Q: What is the target here, and what is the binder that everything starts from? The target sequence is: MVQKNDVVDDWRAFCLSMPAAIEDMPFGPEVLVYKVAGKVFALLAWQDEPPRMNLKCEPNLALSLRQEYPSVTGGYHMNKKHWNTVQLDGVIDEETIQDWVRASYDLVYLSLPKKIQQQMLSMTYEV
The starting binder sequence is: EVQLVESGGGVVQPGGSLRLSCVASRIKIKDHLMAWYRQTPGNQRDWLATILFAGVTEYADSVKGRFTVSRDNAKNTVYLQMNSLRPEDTALYYCRDLSGNYWGQGTLVTVSS

Here is the predicted structure of the unmutated complex.
Amino acid sequence: MVQKNDVVDDWRAFCLSMPAAIEDMPFGPEVLVYKVAGKVFALLAWQDEPPRMNLKCEPNLALSLRQEYPSVTGGYHMNKKHWNTVQLDGVIDEETIQDWVRASYDLVYLSLPKKIQQQMLSMTYEV
Amino acid sequence: EVQLVESGGGVVQPGGSLRLSCVASRIKIKDHLMAWYRQTPGNQRDWLATILFAGVTEYADSVKGRFTVSRDNAKNTVYLQMNSLRPEDTALYYCRDLSGNYWGQGTLVTVSS
């Protein structure tokens, strides 16, 4: 049986494995925020039951995922056009949610000014 | 440990084309951000192109429209198609795994008449 703390810790580690990702708590300790170059690509509400994650998503795909998965809803406290909320209740397999985190990261990365992208991608991490 | 092996470099005339390959081991390239860089003597490595997790591509202005990055996930290989090559494209070309921060050893491209 998977305990809540293990699920939360696993998702924290996964989000931090994204290139140049940092963890922040701009709204206090209840929500963990994952950023690349100052832009949010994931939020983890670890105190919720079940825990939930907000991820950026292409608008048409976001609507389709909400229709396909009961555990996916419009982004809680986020722009619902571009963000989904995913319940981490074990119904949707981890690999699928990991792919959605990667897709969210891609969208946020592509939104960065090209100079910022290039600074992140220079010879070393200059954070 | 992750290994990235570039190949396909060589000597080509101006206006010519080359396709570089980067074969990865011990990672699945579909799960990593992958990029191409190049380096001339005495200079830092310059970023050229990135292929993102979902396969979207980005290019440096100096190569946009001439170079194309792509991948074959089944072969675990990233490609750089280089068209309309110029003498200033002469460099050592590197593949980089941005997710794990690994580099290949490079493949040399020389563009000369």

A: The target is an MmcQ-like protein from Burkholderiaceae, and the sequence may be only one domain of it. The binder is a nanobody, a single antibody domain that touches its target mainly through three loops, CDR1 to CDR3. Residues are counted straight along each chain. Both the complexes and the verdicts on binding come from computation, not from measurement.

Q: Where does the starting nanobody sit?

A: In the model it covers a helical patch with both greasy and charged features. The target's Tyr105, Tyr109, Leu110 and Leu121 offer nonpolar surface, with Met18 and Pro19 on a nearby loop, while its Asp99, Arg102, Asp106 and Lys114 bring charge. The binder's CDR2 does much of the work: Leu52, Phe53 and Val56 lie against the helices, and the backbones of Phe53 and Ala54 hydrogen-bond to the target's Asp106. Leu33 and Asp31 in CDR1, and Leu98 in CDR3, add contacts around them.

Q: Start with CDR1. Does the Leu33Lys mutation make this a weaker binder of the target?

A: Yes, a much weaker one, by prediction. In the reference, the binder's Leu33 rests against the target's Pro19. With lysine there, the model finds no placement it can trust. A likely reason is that a charged side chain is a poor replacement for a nonpolar one beside a proline. The starting design remains the reference.

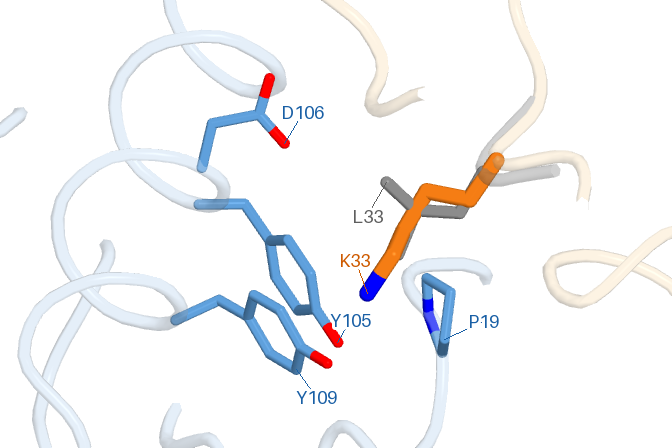
Close-up of Leu33Lys, with the old side chain in gray, the new one in orange and the target's Pro19, Tyr105, Asp106 and Tyr109 in blue. These views use one predicted model apiece and draw its polar contacts as dashes; the description keeps to bonds found in a majority of the models.

Q: Now CDR2. Tell me plainly whether Phe53Met helps or harms binding.

A: It harms it, the predictions say. The binder's Phe53 packs against the target's Met18, Arg102, Tyr105 and Asp106. Methionine keeps the first three contacts and the backbone hydrogen bond to Asp106, but loses the packing on Asp106. Binder Asp31 also stops packing on Arg102. Methionine is nonpolar but has no aromatic ring, which may be what is missed. Phe53 stays in the reference.

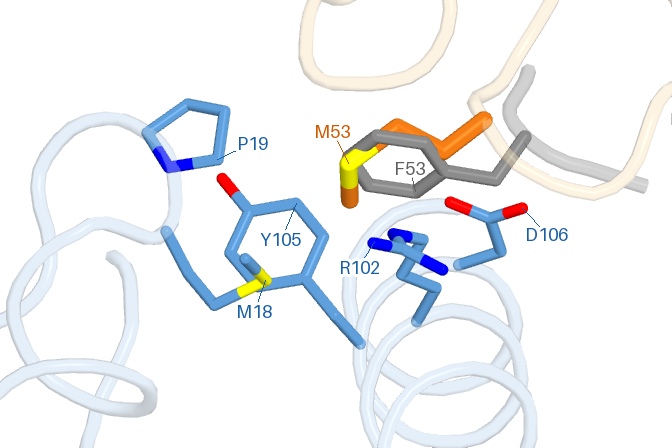
Close-up of Phe53Met beside the target's Met18, Pro19, Arg102, Tyr105 and Asp106.

Q: Same position, a branched side chain: what's the verdict on Phe53Ile?

A: Detrimental, and heavily so in the modelling. Phenylalanine's contacts with Met18, Arg102, Tyr105 and Asp106 can't be compared with isoleucine's, because the mutant yields no dependable pose. Isoleucine is greasy too, so nonpolar character alone seems not to be enough; it is smaller and lacks the ring. The reference is unchanged.

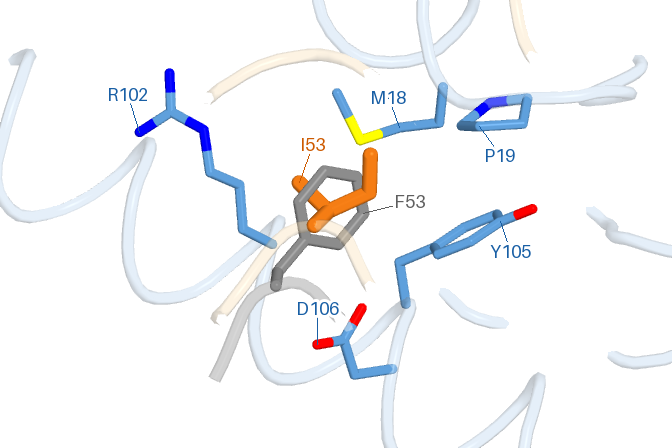
Close-up of Phe53Ile beside the target's Met18, Pro19, Arg102, Tyr105 and Asp106.

Q: Over in CDR3, what's the verdict on Ser99Phe?

A: Unfavourable, with far weaker binding predicted. The binder's Ser99 is a small residue that only grazes the target's Pro19. Phenylalanine leaves the complex without a reliable model, so there are no new contacts to read. Its bulk is the likeliest problem at a spot occupied by a small side chain. Serine stays.

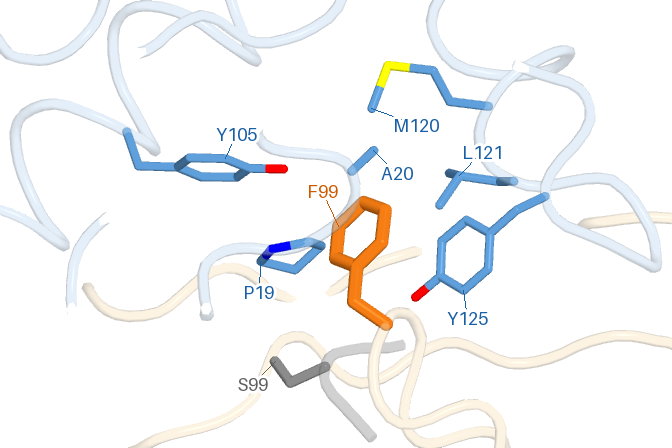
Close-up of Ser99Phe, laid onto the earlier design's pose, with the target's Pro19, Ala20, Tyr105, Met120, Leu121 and Tyr125.

Q: Back to CDR1. Is Asp31Thr expected to enhance affinity or reduce it?

A: Neither; the mutant is expected to bind about as well as the reference. The binder's Asp31 forms a salt bridge with the target's Arg102 but also sits near Asp99, which carries the same negative charge. Threonine removes both the attraction and the repulsion and still packs on Arg102. Those effects may roughly cancel. The mutation is not carried forward.

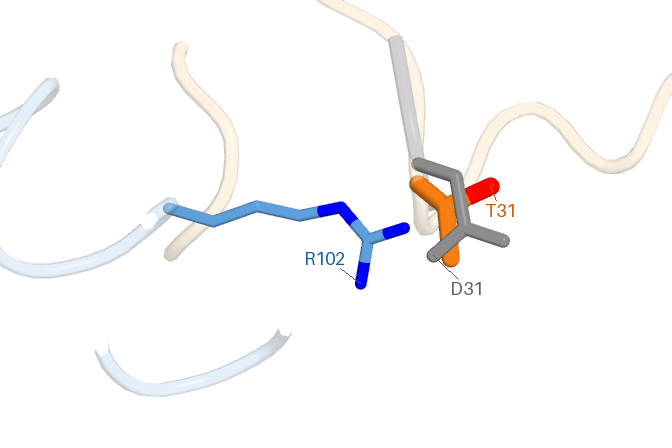
Close-up of Asp31Thr beside the target's Arg102.

Q: And Asp31Asn, at the same place: does it weaken the binder?

A: Not weaker; stronger, in the predictions. Asparagine also gives up the salt bridge and the like charge near Asp99, but it both packs on Arg102 and hydrogen-bonds to it. Threonine makes no such bond, so a neutral side chain that keeps a polar link to Arg102 is a plausible reason for the gain. Asn31 joins the reference.

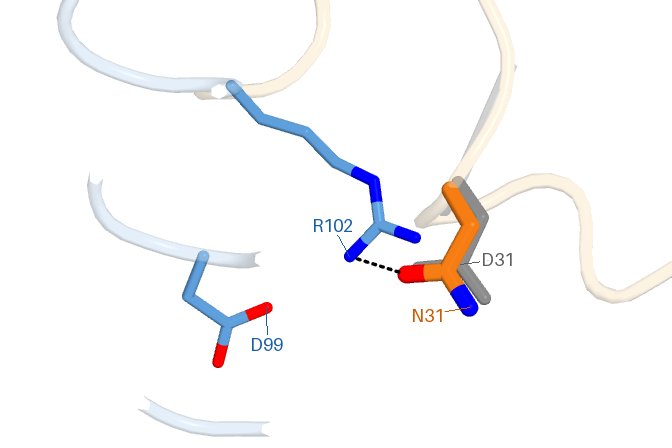
Close-up of Asp31Asn beside the target's Asp99 and Arg102.

Q: With Asn31 in place, does Leu52Tyr in CDR2 help or harm?

A: It harms, and badly, as modelled. The binder's Leu52 packs among the target's Asp106, Tyr109 and Leu110. Tyrosine in its place leaves no pose worth trusting. It is larger and carries a polar hydroxyl, either of which could suit this spot poorly. Leu52 stays.

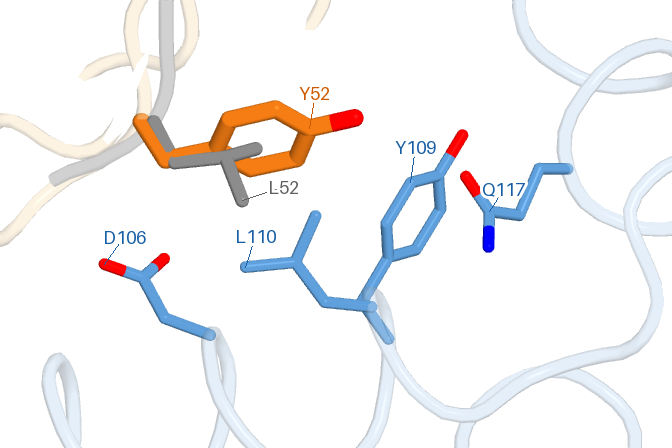
Close-up of Leu52Tyr beside the target's Asp106, Tyr109, Leu110 and Gln117.

Q: Verdict on Glu58Leu, at the end of CDR2?

A: Beneficial, by prediction. This one is a surprise on contacts: the binder's Glu58 packs on the target's Leu110 and has a salt bridge with Lys114, whereas Leu58 only skims Tyr109, Leu110 and Gln117. Elsewhere, binder Lys30 gains a salt bridge with the target's Glu95, and binder Arg96 loses a hydrogen bond to the backbone of Leu121. Leucine may suit the nonpolar surface better, but the contacts don't settle it. The reference now carries Asn31 and Leu58.

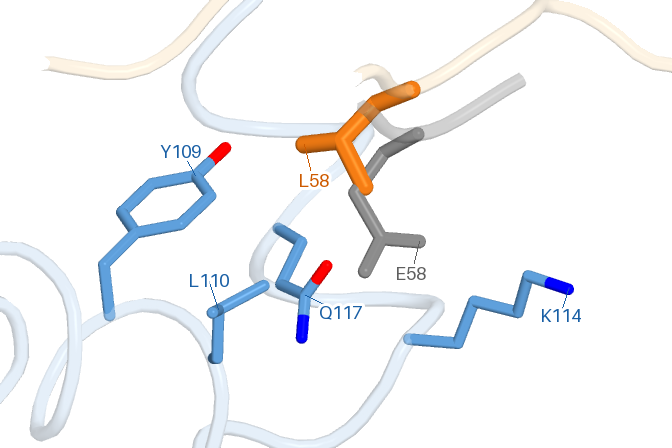
Close-up of Glu58Leu beside the target's Tyr109, Leu110, Lys114 and Gln117.

Q: Return to position 53, then. What's the verdict on Phe53Thr?

A: Unfavourable: binding is predicted to be much weaker. In the current reference Phe53 also reaches the target's Pro19, besides Met18, Arg102, Tyr105 and Asp106. Threonine gives no credible complex. It is small and partly polar, so it probably can't fill in for a large aromatic side chain. Phe53 is retained.

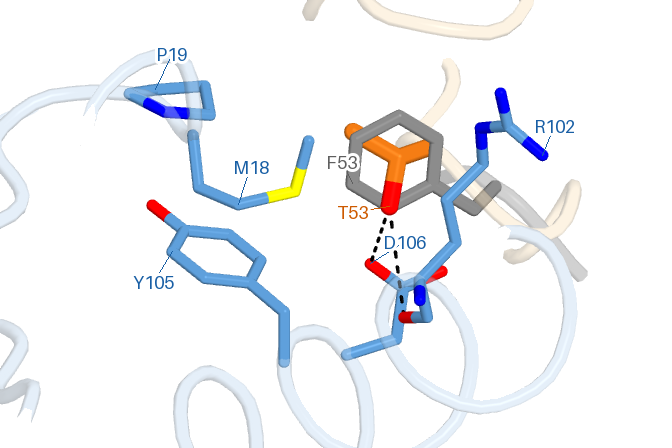
Close-up of Phe53Thr beside the target's Met18, Pro19, Arg102, Tyr105 and Asp106.

Q: Is Gly100Leu in CDR3 expected to raise affinity or lower it?

A: Neither is expected. Neither glycine nor leucine at position 100 makes a steady contact with the target, which fits the flat result. Binder Thr50 does pick up packing on Leu121, with no visible benefit. Gly100 stays in the reference.

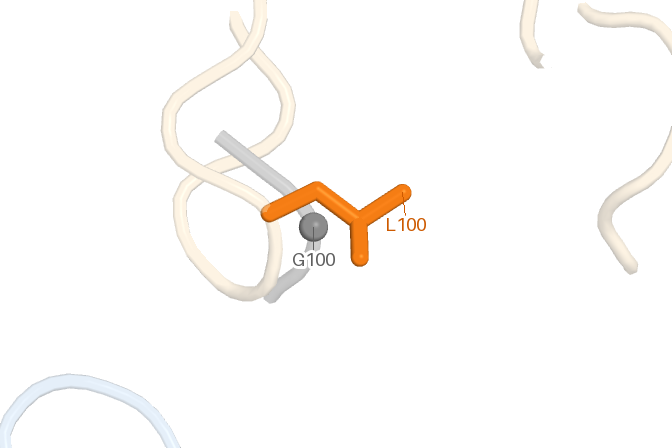
Close-up of Gly100Leu, with no target residue near enough to be drawn.

Q: Does Val56Ser in CDR2 make a weaker binder?

A: Not weaker, just equivalent, according to the predictions. Valine and serine both pack on the target's Leu110, so this spot appears to tolerate a small side chain of either polarity. Binder Leu58 gains packing on Tyr109, yet the ranking hardly moves. The reference keeps Val56.

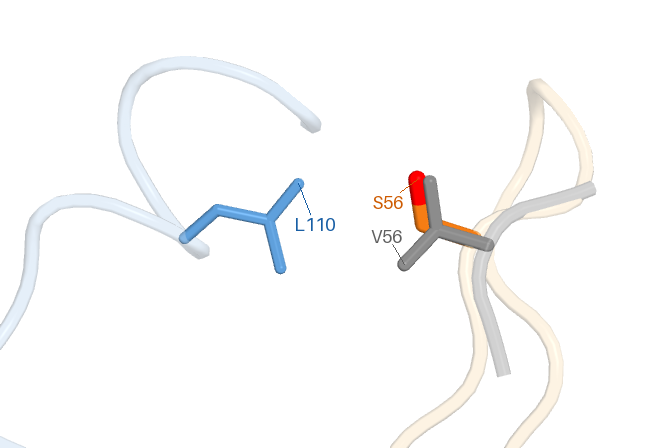
Close-up of Val56Ser beside the target's Leu110.

Q: Does Ser99Gly help or harm?

A: Neither, really, in the computed ranking. Serine lies only lightly against the target's Ser17 and Pro19, and glycine does the same, so there was little side-chain contact to lose. Binder Leu98 now packs on Pro19, without a clear gain. Ser99 remains.

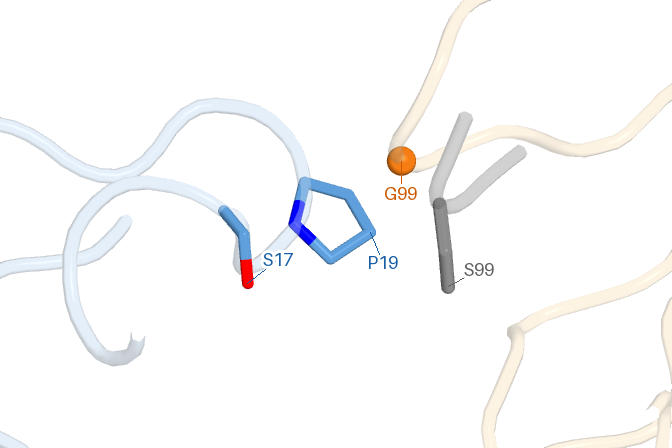
Close-up of Ser99Gly beside the target's Ser17 and Pro19.

Q: One more at position 53: verdict on Phe53Gln?

A: Detrimental, by a large predicted margin. Phenylalanine's packing on Met18, Pro19, Arg102, Tyr105 and Asp106 gives way to a complex the model can't place with confidence. Glutamine has length but is polar and has no ring, a likely mismatch here. The reference holds.

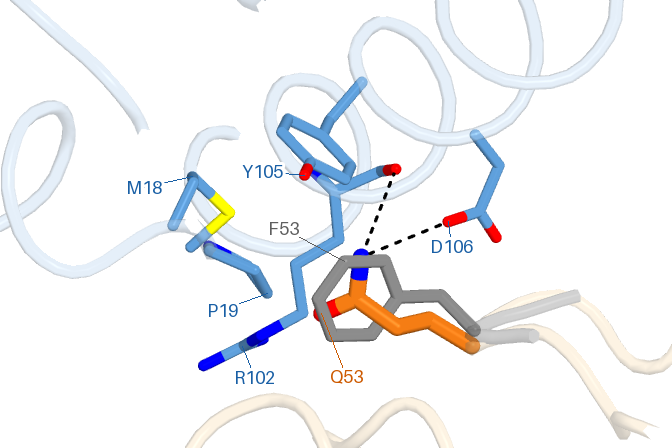
Close-up of Phe53Gln beside the target's Met18, Pro19, Arg102, Tyr105 and Asp106.

Q: What's the verdict on Ile29Val in CDR1?

A: Neutral; predicted binding is unchanged. Neither side chain steadily touches the target, and the two are alike, differing by one carbon. Ile29 stays.

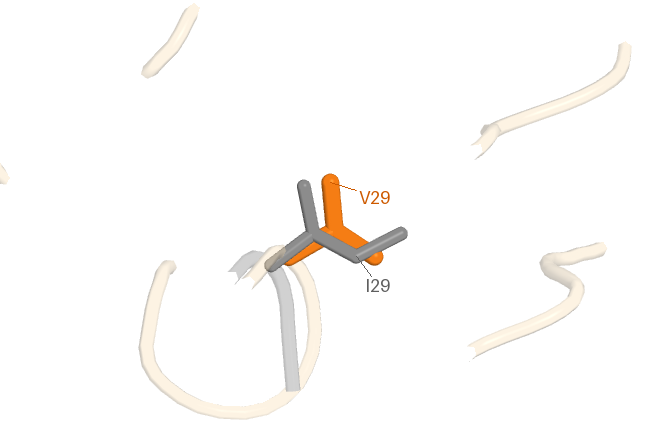
Close-up of Ile29Val, with no target residue near enough to be drawn.

Q: Is Ser99Asn expected to enhance affinity or reduce it?

A: To enhance it. The binder's Ser99 has only slight contact with the target's Ser17 and Pro19; Asn99 packs on Pro19 and hydrogen-bonds to the backbone of Ser17. Binder Leu58 also packs on Tyr109 and Leu98 on Pro19, but each of those contacts appeared in an earlier mutant that was merely neutral. The new hydrogen bond is therefore the more likely source of the gain. Asn99 enters the reference beside Asn31 and Leu58.

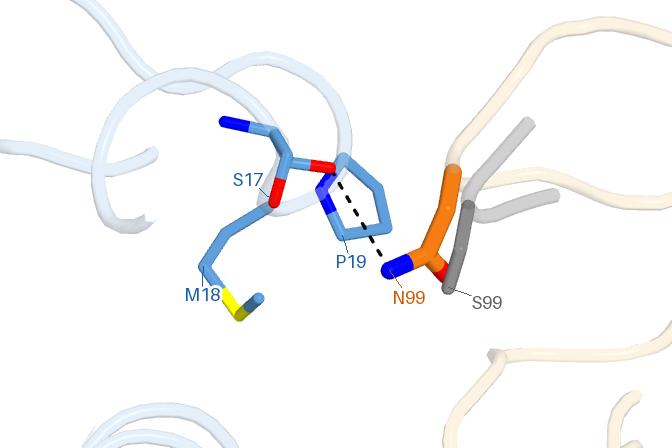
Close-up of Ser99Asn beside the target's Ser17, Met18 and Pro19.

Q: From there, does Asn99Tyr weaken the binder?

A: Yes, by a wide margin in the predictions. Tyrosine still hydrogen-bonds to Ser17 and packs on Ser17 and Met18, but its contact with Pro19 is gone. So are three others: binder Arg45 on Met123, Trp47 on Gln118 and Leu98 on Pro19. The larger side chain may be unsettling its surroundings. Asn99 stays.

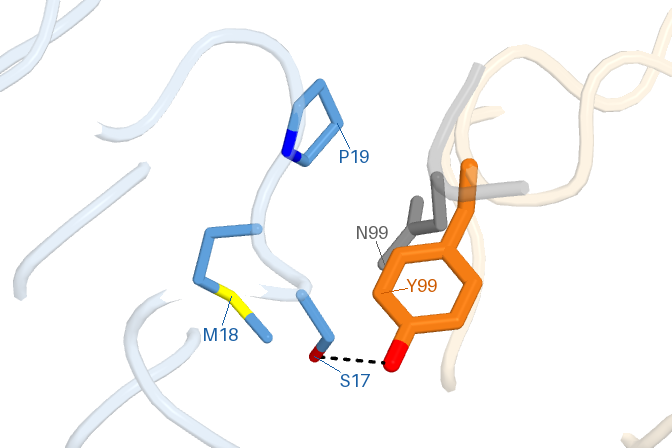
Close-up of Asn99Tyr beside the target's Ser17, Met18 and Pro19.

Q: Which design ends up best overall?

A: The one carrying Asp31Asn/Glu58Leu/Ser99Asn, which is predicted to bind far better than the starting nanobody. Its sequence is: EVQLVESGGGVVQPGGSLRLSCVASRIKIKNHLMAWYRQTPGNQRDWLATILFAGVTLYADSVKGRFTVSRDNAKNTVYLQMNSLRPEDTALYYCRDLNGNYWGQGTLVTVSS

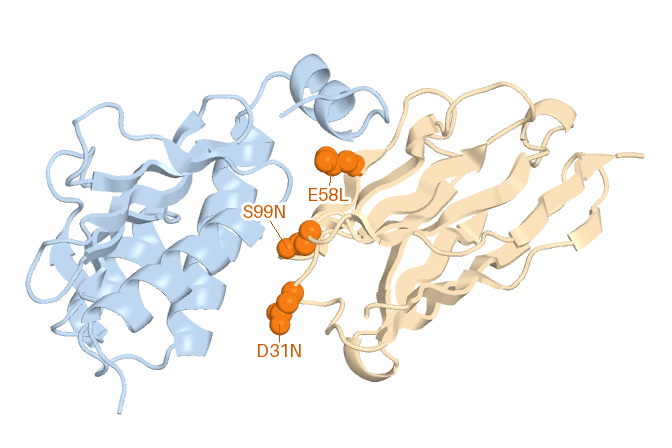
The whole final complex, with the target in pale blue, the binder in pale orange and the side chains that differ from the start as orange spheres.

Q: So what does this target want from a binder?

A: The predictions favor a large aromatic side chain at position 53, set against Met18, Arg102, Tyr105 and Asp106: methionine there costs binding, and isoleucine, threonine and glutamine cost far more. They favor leucine at 33, near Pro19, and at 52, near Tyr109 and Leu110, though only lysine was tried at the first and only tyrosine at the second.

At 31, next to Arg102 and Asp99, a neutral side chain that can hydrogen-bond to Arg102 looks best; threonine merely breaks even with aspartate. At 99, near Ser17 and Pro19, a compact polar residue is favored: asparagine gains, glycine and serine are level, and phenylalanine and tyrosine are strongly disfavored. Leucine beats glutamate at 58, for reasons the contacts leave open.

Positions 29, 56 and 100 seem forgiving of the single change tried at each. What to avoid, then, is charge beside Pro19, bulk at 99, and anything that replaces the aromatic ring at 53.